Designing a minibinder against a LolA family protein from Sandaracinus amylolyticus

The surface covered by this binder was a stretch of beta sheet on a LolA family protein from Sandaracinus amylolyticus, together with neighbouring loops rich in histidine. All the structures and outcomes here were computed, and none was measured in an experiment.

Target sequence: MSTRPGPKFLVSFALAALLATAGIARGQSGDADEATVVLAEVRARYGALRGLRARFEQRFHHRFHERDDRWRGRIALQRPGRLRIDYDVPRGRVLASDGTRIVSYEPEPAPGQYYEQAASEDAMPIALGLLMGVDLPEDAVQARLVDARQTGFVGSVIELRPSAPVAHYERVWLYVDRAEGRRGRVHRVMIIDHAGNTNRFDLIAQVENPPLAESTFVFRPPASARRIEP

Starting binder, 90 residues: MRRSDLSYTPIDFFILLHHAKRVLRFRARRGDTAEATRELIRLLERFRREEGVSLMTISRLVAFLIYISKNPEAKRLLRRYFRRVLRRMR

Initially, the binder's first helix lay against the sheet, its third helix met the loops around the target's Ala167 and His194, and both ends of its chain reached the target's His65.

Trial 1 made F13Y and R60Q, and the variant seemed, in the prediction, to bind less strongly than the running best. In the first helix, Tyr13 kept its contacts and added a hydrogen bond to the backbone of the target's Ala167. In the third, Gln60 replaced arginine's salt bridge to the target's Asp193 with a hydrogen bond and lost the bond to the target's His168 backbone. Losing the charge pair may have outweighed the gain.

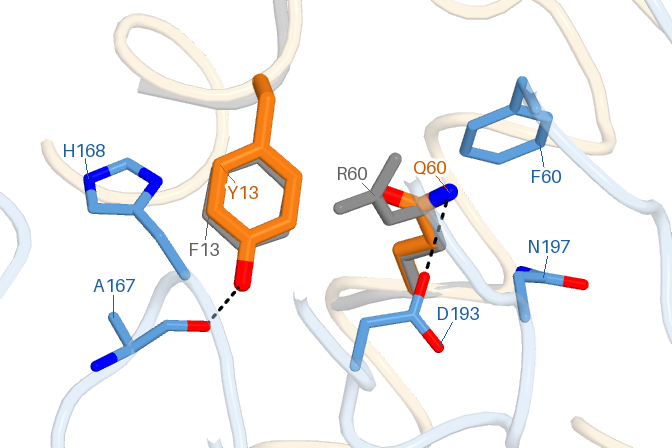
R60Q and F13Y near the target's Ala167, His168 and Asp193, with old side chains gray, new ones orange and target residues blue. These views use one predicted model apiece and draw its polar contacts as dashes; the description keeps to bonds found in a majority of the models.

Carrying T9S and L44F in trial 2, the binder was predicted to bind far better. Thr9, in the opening loop, had only grazed the target's Gln113, whereas Ser9 hydrogen-bonded to both it and Glu106. The binder shifted, and its Tyr8, Ile11 and Asp12 gained hydrogen bonds too. Dropping threonine's methyl group perhaps let the loop settle, although Phe44, in the second helix and without steady target contact, could have helped indirectly. Both substitutions were kept.

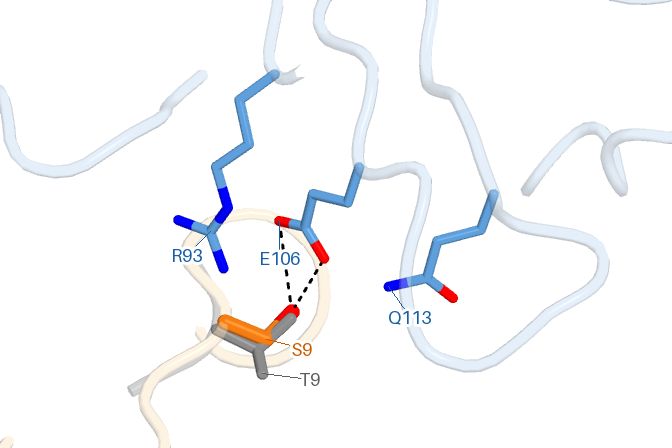
T9S with the target's Arg93, Glu106 and Gln113.

For F64H and I68V in trial 3, the computed binding outlook was negative. Both shrank the third helix's nonpolar face. The binder's His64 hydrogen-bonded to the target's Ala167 backbone but gave up phenylalanine's contacts with Pro165, Val166 and His194, while Val68 lost Pro165. One polar bond apparently could not replace that packing.

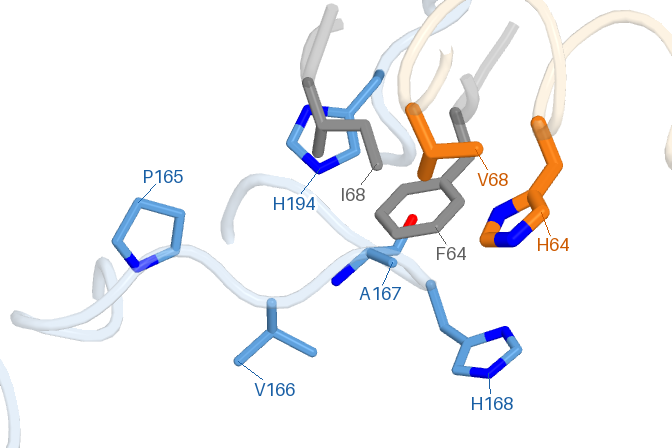
F64H and I68V by the target's Pro165, Val166, Ala167 and His194.

After S9R and F14M in trial 4, the modelled interface was plausibly as stable as before. Arg9 still bonded to the target's Gln113 and reached the Glu108 backbone. Met14, in the first helix, met the target's Ser104 and Tyr115, where phenylalanine had touched the target's N-terminal segment. With hydrogen bonds from the binder's Ile11 and Asp12 gone, gains and losses may have cancelled.

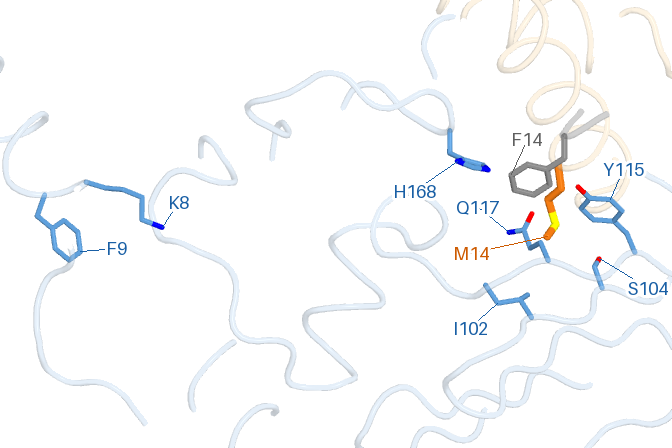
F14M among the target's Lys8, Phe9, Ser104 and Tyr115.

In trial 5, F13L and M56L rendered the binder more potent in predicted binding. Leu13 kept the target's His168 but let go of Ala167. Leu56, in the third helix, met the target's Phe60, where methionine had touched His62. The binder's Tyr8 also gained the target's Phe60 and Trp71, plus a hydrogen bond to Asn199. This nonpolar cluster was a plausible source of the improvement, and both substitutions were carried forward.

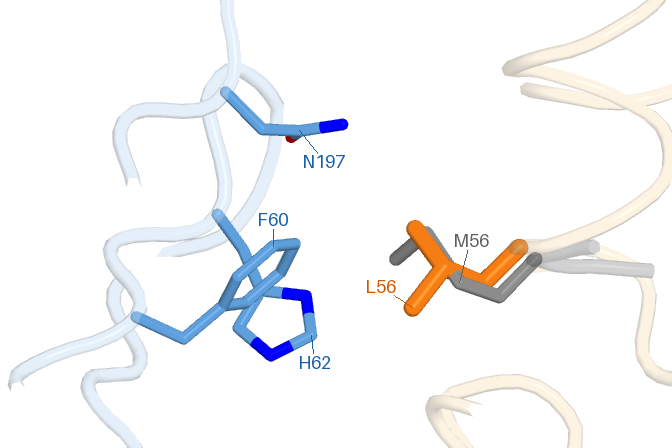
M56L beside the target's Phe60 and His62.

Trial 6 tried L6Y and L13F, and the variant seemed to bind about as strongly as the running best in the model. In the opening loop, Tyr6 added the target's His62 to leucine's His65 and Arg67 contacts, and Phe13 regained the target's Ala167. The binder's Tyr8 lost its recently gained contacts, possibly offsetting this.

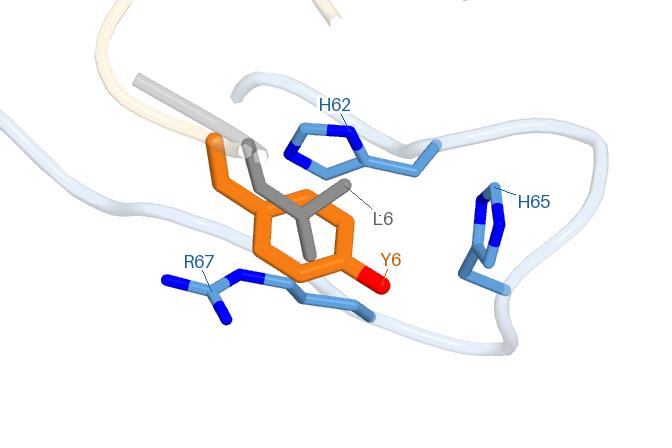
L6Y with the target's His62, His65 and Arg67.

With I11E and I68V in trial 7, the binder was predicted to bind far worse, and it could not be placed reliably on the target. Ile11 had sat in the first helix against the target's Ser104, Glu106, Tyr114 and Tyr115, among others. Glutamate there would probably bury a charge beside another acid. Val68 may have contributed, though it had not prevented placement in trial 3.

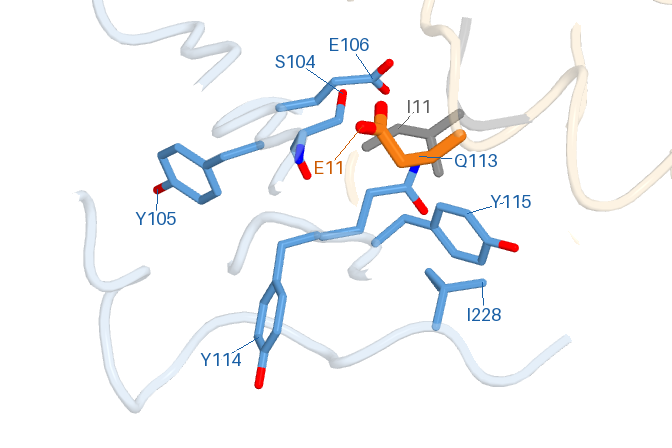
I11E, laid onto the earlier design's pose, near the target's Ser104, Glu106 and Tyr115.

The predicted outlook for F82Y and M89F in trial 8 was neutral. Tyr82, in the fourth helix, only brushed the target's Phe64 and Ala195, which phenylalanine had rested against. In the tail, Phe89 lost methionine's packing with the target's His65 but kept the backbone hydrogen bond, which needs no particular side chain.

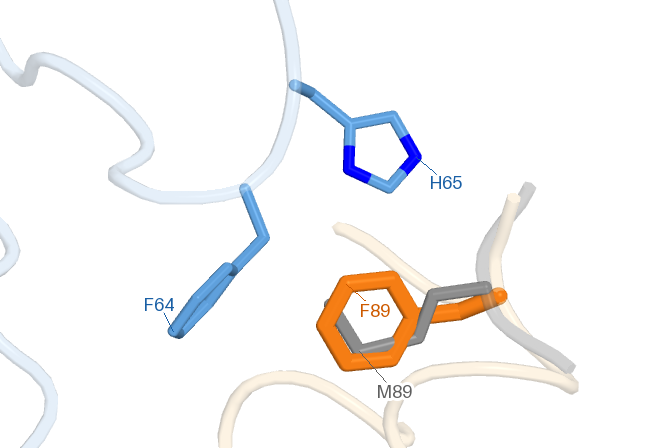
M89F next to the target's Phe64 and His65.

Following S9T and L56S in trial 9, the computed interface looked far less stable. Thr9 lost serine's bond to the target's Glu106, and the small, polar Ser56 no longer reached the target's Phe60. The binder's Tyr8 also came away from the target's Phe60, Trp71 and Arg93. This undid contacts from both earlier improvements, so either substitution could have been responsible.

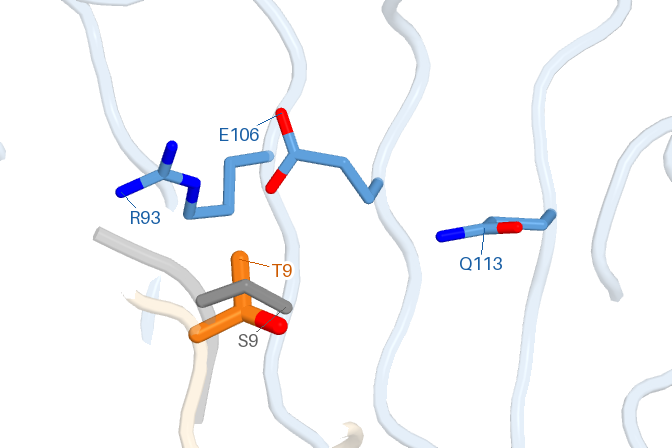
S9T near the target's Arg93, Glu106 and Gln113.

P10Y and Y67W, in trial 10, left predicted potency essentially unchanged. Pro10 had made only slight contact at the start of the first helix, whereas Tyr10 lay against the target's Leu95 and Ser104 and made several hydrogen bonds. In the third helix, Trp67 kept the target's Pro165 and His194 but lost Glu170. The contacts did not explain why so much gain brought no benefit.

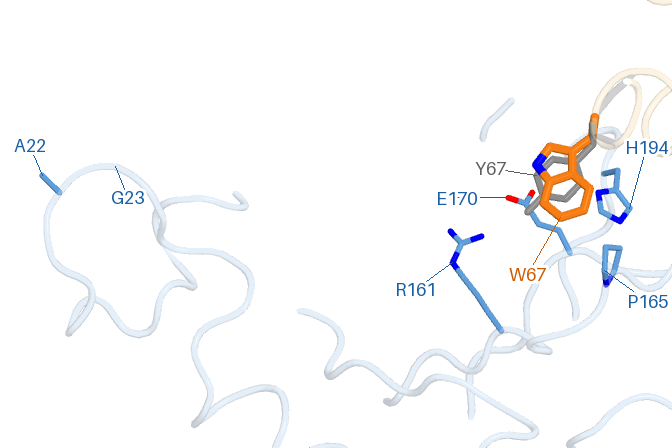
Y67W by the target's Pro165, Glu170 and His194.

Trial 11 introduced A63D and M89L, and modelled binding appeared far weaker. The binder's Ala63, in the third helix, had nestled against the target's His194 and Ala195. Asp63 instead formed a salt bridge with the target's Arg63 as the binder moved, and Leu89 lost the target's His65. The new charge pair apparently did not compensate for the displacement.

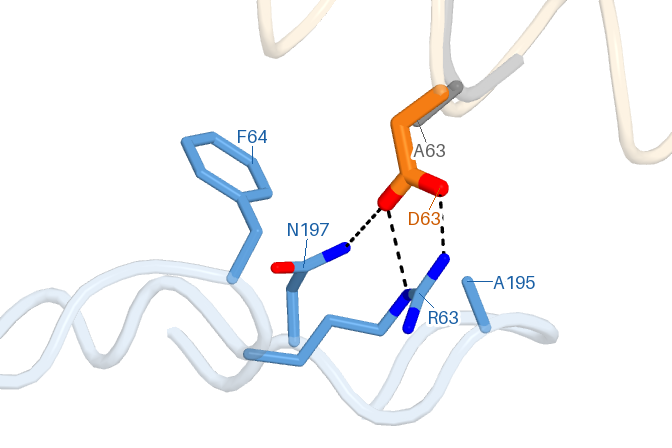
A63D, with the old binder laid onto the new pose, near the target's Arg63, Phe64 and Ala195.

Carrying L6Y and Y8Q in trial 12, the binder was expected to bind like the running best. Tyr6 again added the target's His62. Gln8 lost the hydrogen bond to the target's Asn199 but kept Phe60, Trp71 and the backbone bond to Arg93, suggesting that a ring was not essential there.

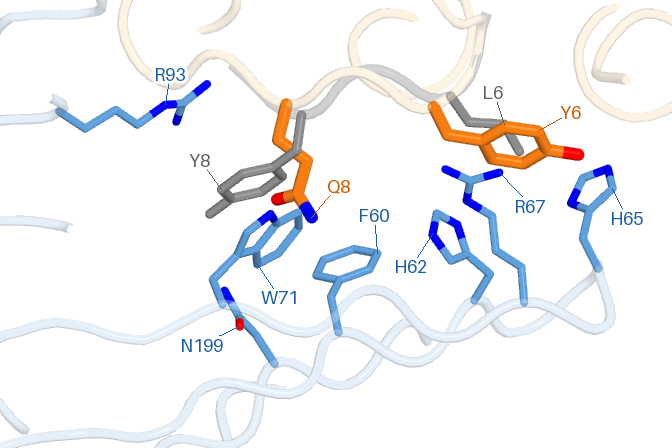
Y8Q and L6Y with the target's Phe60, His62, Trp71 and Asn199.

For A63Q and L86M in trial 13, the computed outlook was strongly negative. Gln63 left the target's His194 and Ala195 for Phe64 and Asn197, while Met86, in the fourth helix, added the target's His65 to leucine's Phe64 contact. The binder's Leu13 and Leu17 lost the target's His168 and Ala167, respectively. Displacement of the third helix again seemed a likely cost.

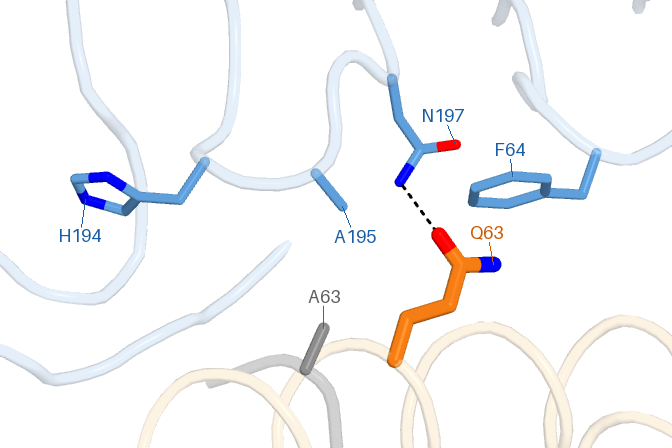
A63Q among the target's Phe64, His194, Ala195 and Asn197.

After L17N and A63K in trial 14, the interface was predicted to be about as stable as before. In the first helix, Asn17 traded nonpolar contacts with the target's Leu15 and Ala167 for a hydrogen bond to His168. Lys63 kept the target's His194 and Ala195, perhaps through its flexible hydrocarbon stem, so size alone could not explain the earlier results at this position.

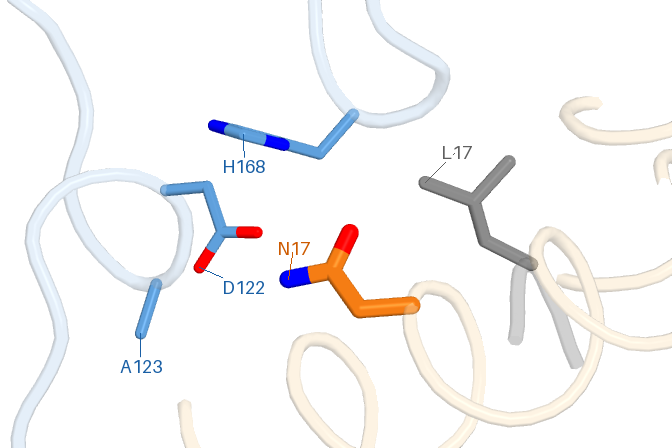
L17N, with the old binder laid onto the new pose, near the target's Asp122 and His168.

In trial 15, L6Y and L24E made the binder more potent in predicted binding. Tyr6 once more spanned the target's His62, His65 and Arg67, and the binder's Met1 and Arg3 reached the target's Gln113 as the pose shifted. Position 24, in the first helix, had no lasting target contact before or after. Since L6Y had appeared in two neutral pairs, Glu24 may have helped indirectly, but the contacts did not show how. Both substitutions were kept.

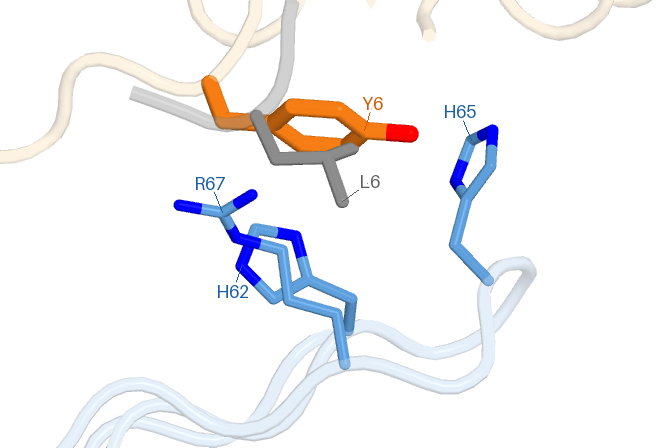
L6Y alongside the target's His62, His65 and Arg67.

Trial 16 made H18R and K21E in the first helix, and the variant seemed to match the running best in computed binding. Arg18 kept histidine's contact with the target's Pro230 and added a hydrogen bond to its backbone. Glu21 turned a salt bridge with the target's Asp122 into a like-charge approach. These effects may have balanced.

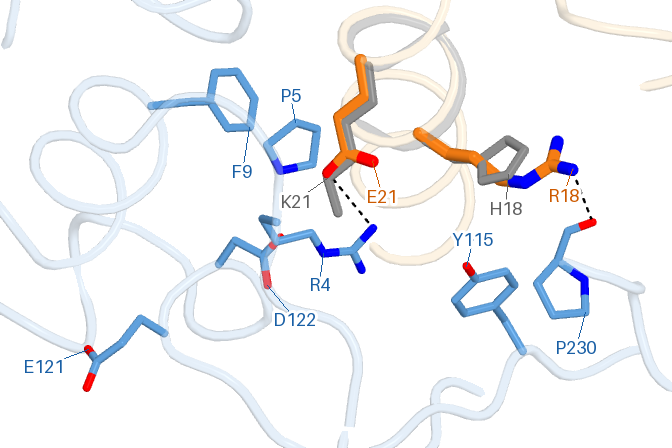
H18R and K21E near the target's Asp122 and Pro230.

The best design overall came from trial 15 and carried L6Y, T9S, F13L, L24E, L44F and M56L. It was predicted to bind far better than the start, with a confidently modelled interface.

Final binder: MRRSDYSYSPIDLFILLHHAKRVERFRARRGDTAEATRELIRLFERFRREEGVSLLTISRLVAFLIYISKNPEAKRLLRRYFRRVLRRMR

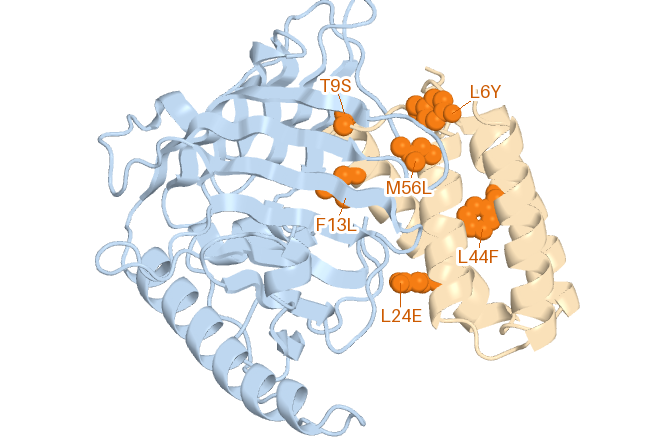
The whole final complex, with the target pale blue, the binder pale orange and side chains that differ from the start as orange spheres.

With every substitution tested in a pair, the lessons for single positions remained inferences. On the sheet, the predictions favored a nonpolar Ile11 against the target's Tyr114 and Tyr115, a hydrogen-bond donor such as Ser9 near Glu106, and Tyr8 and Leu56 around the target's Phe60. Along the third helix, they favored a positive Arg60 for the target's Asp193, a large nonpolar Phe64 and Ile68 by Pro165, and a residue at 63 that stayed against His194 and Ala195, as alanine and lysine did. Binder positions 10, 17, 21, 82 and 89 appeared more forgiving. They disfavored designs with an acid at binder position 11, threonine at 9, serine at 56, glutamine at 60, histidine at 64, or aspartate or glutamine at 63, and new polar bonds seldom made up for lost packing.